Mutations in a minibinder against an Ogr/Delta-type zinc finger protein

A loop tyrosine stood out at the site on the target, a bacterial zinc finger Ogr/Delta-type domain-containing protein. Helices of the 64-residue starting minibinder gathered around it. Every structure and binding effect described here was computed, not measured.

Target sequence: MLEEQTICSDDVTICPHCNQRMKKWRVPDFSTWSADYFYVCFNDSCPYFVKGWEHMEKTMQQHTSYRHHYDPSRGVCGPLPVYSKTALRGDIIEE

Starting binder: GPITVEDILEILRNKGPYEAIYRLMKALQSGQNSEEMIELMDRLAVIYPEEFPEVMEEIARENQ

That tyrosine, target Y83, lay against binder L28, I38, M41, D42 and F52. Nearby, binder Q29, M56 and A60 met the stretch from target M60 to Q62, while binder V46, I47 and P49 covered target W25, F30 and W33. The starting design was the first reference, meaning the best design so far, from which each mutant was made and against which it was judged.

The A60P mutant was predicted to bind the target worse. Proline touched target M60 just as alanine had, so the contacts did not explain the loss. Lacking an amide hydrogen, it may have strained the binder's fourth helix.

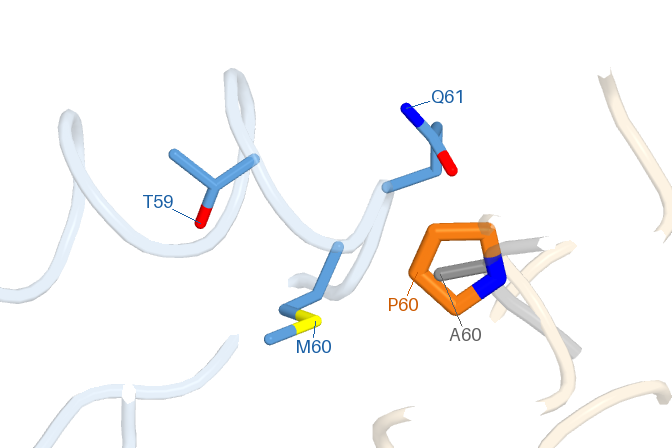
A60P near target T59, M60 and Q61, with the old side chain gray, the new one orange and target residues blue. In every panel, a dashed line is a polar contact in that particular model; a bond that most other predictions lack is treated as absent in the text.

As for Q29N/D42I/P49L, the binder ended up with far worse predicted binding and could not be placed reliably. In the reference, binder Q29 and D42 had hydrogen-bonded to the backbones of target Q61 and Y83, respectively, and binder P49 had rested on target W33. A shorter amide, a lost carboxylate or a looser loop could each have contributed.

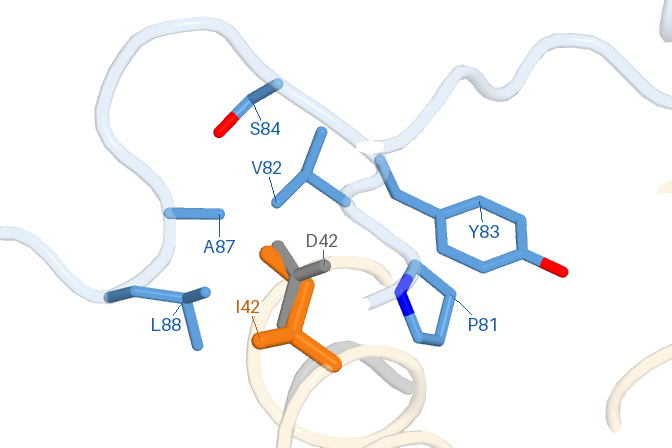
D42I overlaid on the earlier pose, near target Y83, S84 and A87.

Here Q29L sharply lowered predicted binding, leaving no dependable pose. Leucine could not replace the glutamine's hydrogen bond to the backbone of target Q61, which suggested that this polar contact helped to position the binder's second helix.

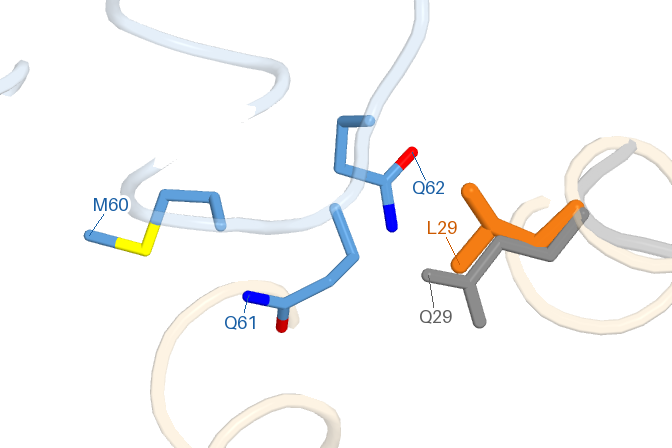
Q29L overlaid on the earlier pose, near target M60, Q61 and Q62.

The expected effect of I59V on affinity was beneficial. Both side chains, in the fourth helix, only grazed target Q62, so the contacts offered no clear reason why removing a carbon helped. This mutant became the reference.

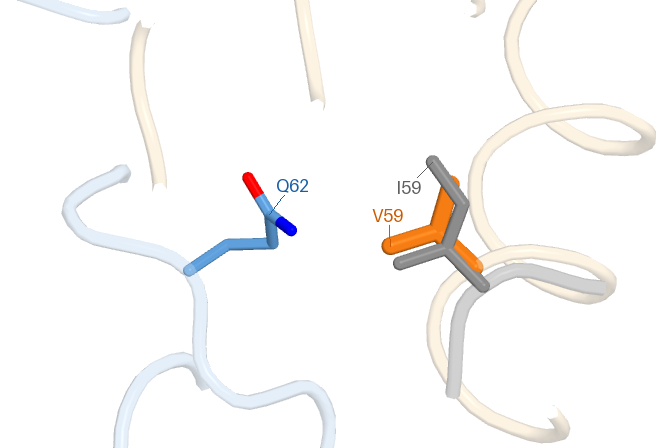
I59V beside target Q62.

With I3M/E35D/M56F, the prediction was that the mutant bound better. Binder F56, in the fourth helix, kept the methionine's contacts with target M56, M60 and Q62 and also reached target L2 and T64. Binder N63 gained a hydrogen bond to the backbone of target M60. Binder positions 3 and 35 made no lasting contact before or after. A broad ring among flexible methionines was a plausible source of the gain, though no mutant isolated it. All three mutations were carried forward.

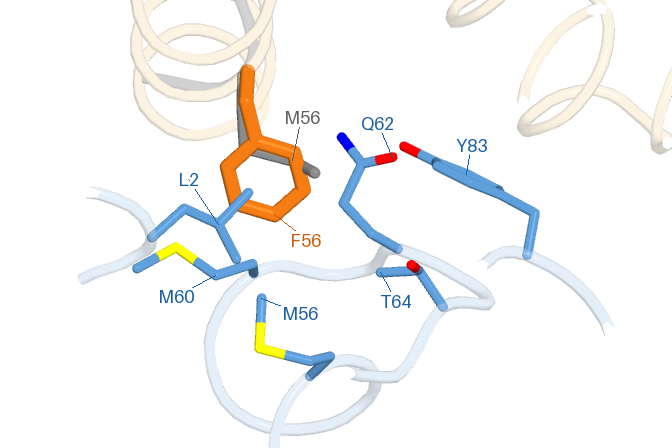
Binder M56F among target L2, M56, M60, Q62, T64 and Y83.

As for A60E, the binder came out far weaker in the prediction, with no settled placement. The alanine had sat against target M60, and a charged carboxylate was probably costly to bury beside that nonpolar side chain.

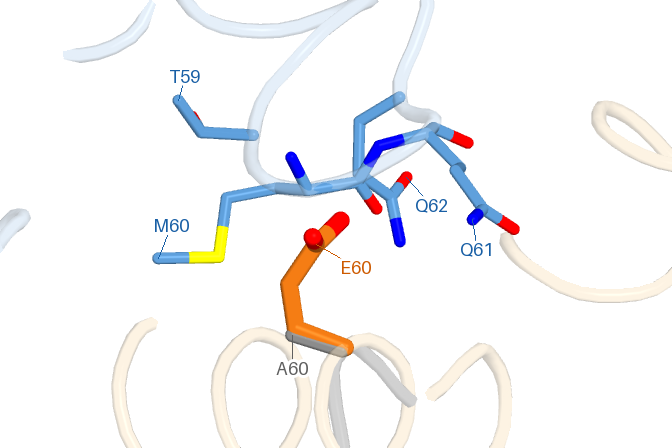
A60E overlaid on the earlier pose, near target T59, M60, Q61 and Q62.

Here V59L greatly lowered modelled binding, and the pose became uncertain. The valine had only brushed target Q62, so no major contact at this position accounted for the drop. Leucine's longer reach may have crowded its surroundings.

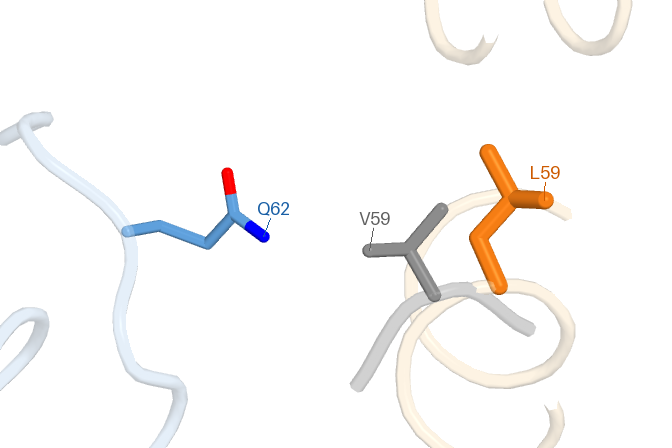
V59L beside target Q62.

The computed effect of I47Y/P49T/F56H on affinity was strongly detrimental, and no trustworthy complex emerged. Binder I47 and P49 had covered target F30 and W33, while binder F56 had lain against target M56 and M60. Adding polar groups at both hydrophobic patches probably hurt, but the individual effects could not be separated.

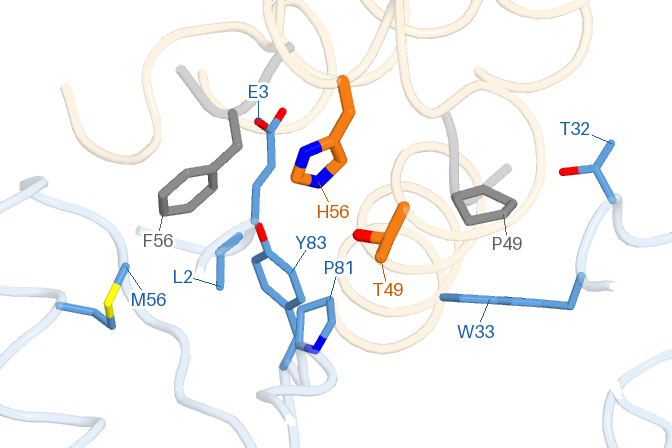
F56H and P49T overlaid on the earlier pose, near target L2, W33, M56 and Y83.

The I38Y/F52I/F56H mutant was predicted to bind far worse. Binder Y38 kept target Y83 and added target H63, but binder I52 held only target P81, giving up target L2 and Y83. Binder H56 still touched target Q62 and hydrogen-bonded to target Y83, yet left target L2, M56, M60 and T64. Binder M25 and L28 also came away from target Q62 and Y83, respectively. The new contacts apparently could not repay so much lost nonpolar packing.

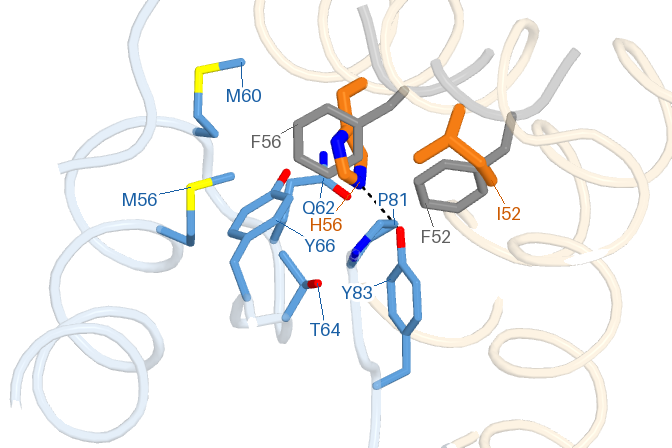
F56H and F52I near target M56, M60, Q62, P81 and Y83.

As for F52H, the binder ended up with much weaker computed binding. The phenylalanine had contacted target L2, P81 and Y83, whereas histidine found no stable partner and the binder shifted. Binder F56 moved from target M60 and Q62 to target P79 and P81, and binder N63 lost its hydrogen bond. The nonpolar ring of binder F52 therefore seemed to hold the fourth helix in register, which a smaller, more polar ring could not do.

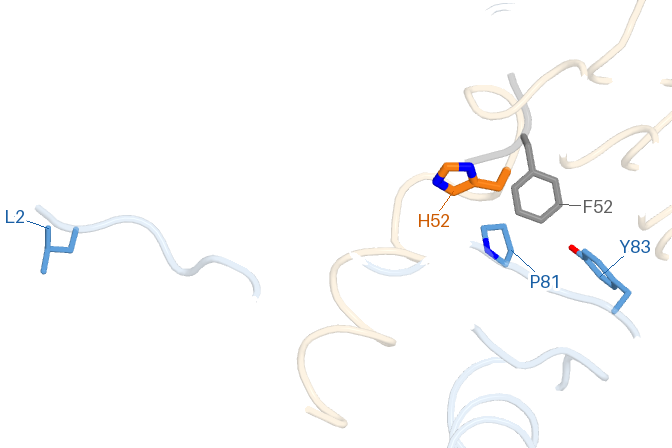
F52H near target L2, P81 and Y83.

Here I21L raised predicted binding. Neither side chain at this second-helix position made lasting contact with the target, although binder P53 newly touched target M1. The benefit may have been indirect, through packing within the binder or leucine's greater preference for helices. I21L was kept in the new reference.

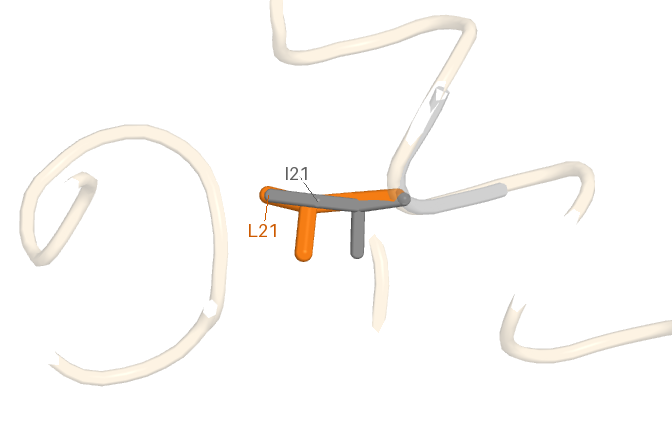
I21L, with no target residue close enough to draw.

The expected effect of L28M/Q29L/V59A on affinity was severely detrimental, and the binder's placement was unresolved. Binder L28 had leaned on target Y83, binder Q29 had by now been hydrogen-bonding to target Q62, and binder V59 had skimmed that same residue. Q29L was the likeliest cause, having been damaging alone, so little could be concluded about the other two.

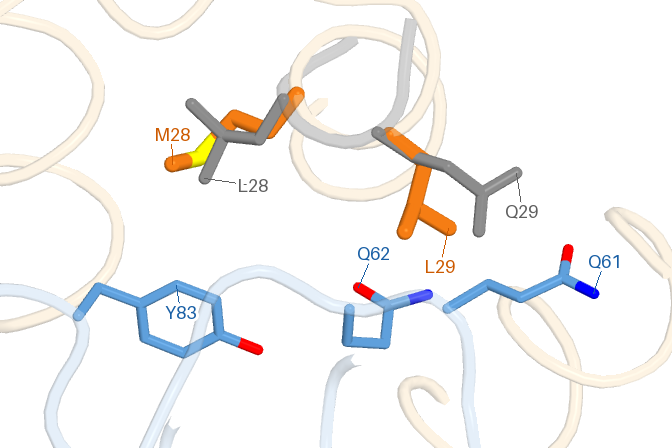
Q29L and L28M overlaid on the earlier pose, near target Q61, Q62 and Y83.

F52H, made again in the reference carrying I21L, gave a mutant predicted to bind far worse. The phenylalanine had rested on target P81 and Y83, and this time histidine yielded no reliable pose at all. This supported the idea that the target's proline and tyrosine rings preferred a hydrophobic partner.

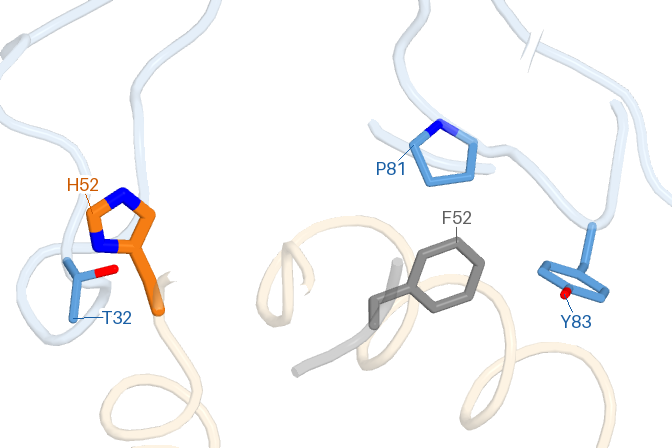
F52H overlaid on the earlier pose, near target T32, P81 and Y83.

As for V59F, modelled binding ended up much worse. The ring made fuller contact with target Q62 than valine had, but binder N63 lost both its hydrogen bond to target M60 and its contact with target Q61. The extra bulk may have propped the end of the helix away from the target, in keeping with valine's advantage over isoleucine and leucine.

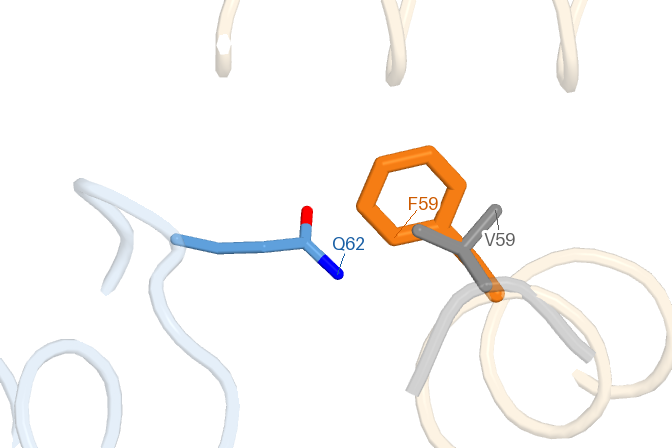
V59F beside target Q62.

Here P2N/L28M/N63L lowered predicted binding steeply. Binder position 2 still had no regular target contact, binder M28 stayed on target Y83, and binder F56 regained target L2. Binder L63 lay against target M60, replacing the asparagine's hydrogen bond to that residue's backbone and its contact with target Q61. Losing this bond was a reasonable explanation, but L28M, never tested alone, or P2N could also have mattered.

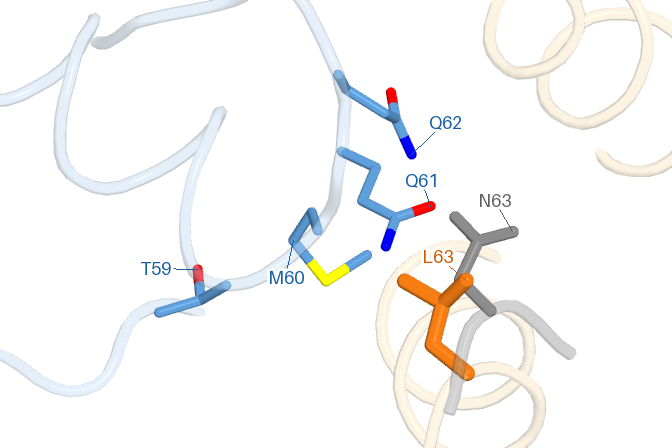
N63L near target T59, M60, Q61 and Q62.

For K26R, essentially no effect on affinity was expected. Neither positively charged side chain engaged the target consistently from this second-helix position. Elsewhere, binder Q29 regained its hydrogen bond to the backbone of target Q61, and binder P53 left target M1. The reference kept its lysine.

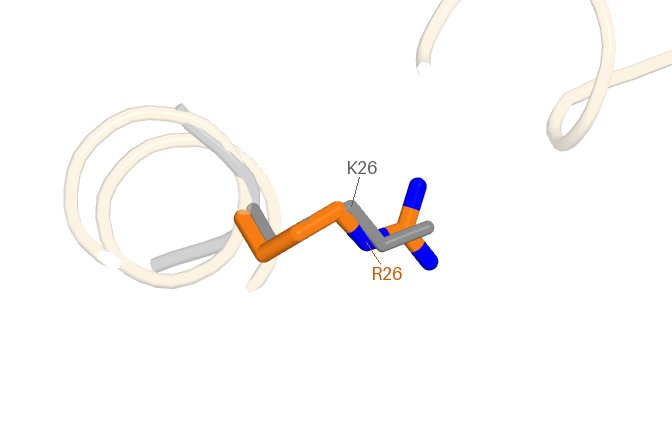
K26R, with no target residue close enough to draw.

The A60V mutant was predicted to bind about the same. Valine touched target M60 as alanine had, suggesting that a small nonpolar residue sufficed. Binder P53 lost target M1 and binder N63 lost its hydrogen bond at no evident cost, which cautioned against blaming that bond alone for the earlier losses. The mutation was not carried forward.

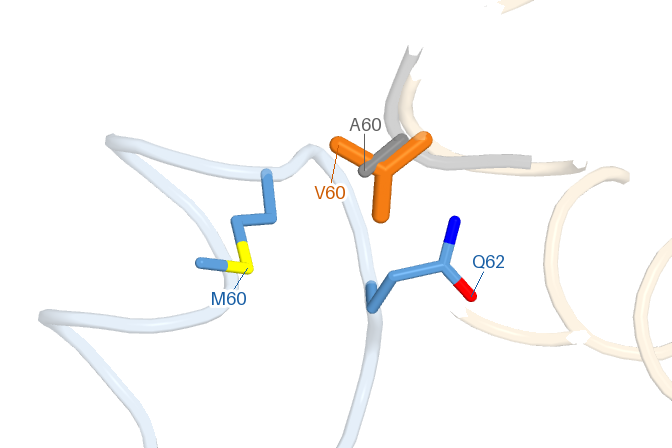
A60V near target M60 and Q62.

The best design overall carried I3M/I21L/E35D/M56F/I59V. It was predicted to bind far better than the starting design, with a confidently modelled interface.

Final binder: GPMTVEDILEILRNKGPYEALYRLMKALQSGQNSDEMIELMDRLAVIYPEEFPEVFEEVARENQ

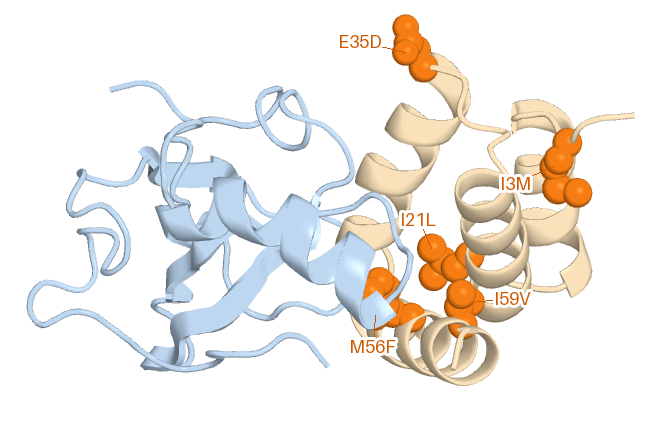
The whole final complex, with the target pale blue, the binder pale orange and side chains that differ from the start as orange spheres.

Taken together, the predictions favored a hydrophobic cradle for target Y83, built from binder L28, I38, M41 and F52, with binder D42 hydrogen-bonding to the tyrosine's backbone and to target S84. The clearest single-mutation evidence among the interface anchors was for phenylalanine at binder position 52 and a hydrogen-bonding glutamine at binder position 29. Combined mutations suggested a large nonpolar ring at binder position 56, against target M56 and M60. Less firmly, they supported keeping binder I47 and P49 on target F30 and W33, and binder N63 by the backbone of target M60.

Around these contacts, the predictions favored valine at binder position 59, alanine or valine at 60, and leucine at 21, away from the target. They argued against histidine in place of the interface phenylalanines, leucine at binder position 29, side chains larger than valine at 59, and proline or glutamate at 60.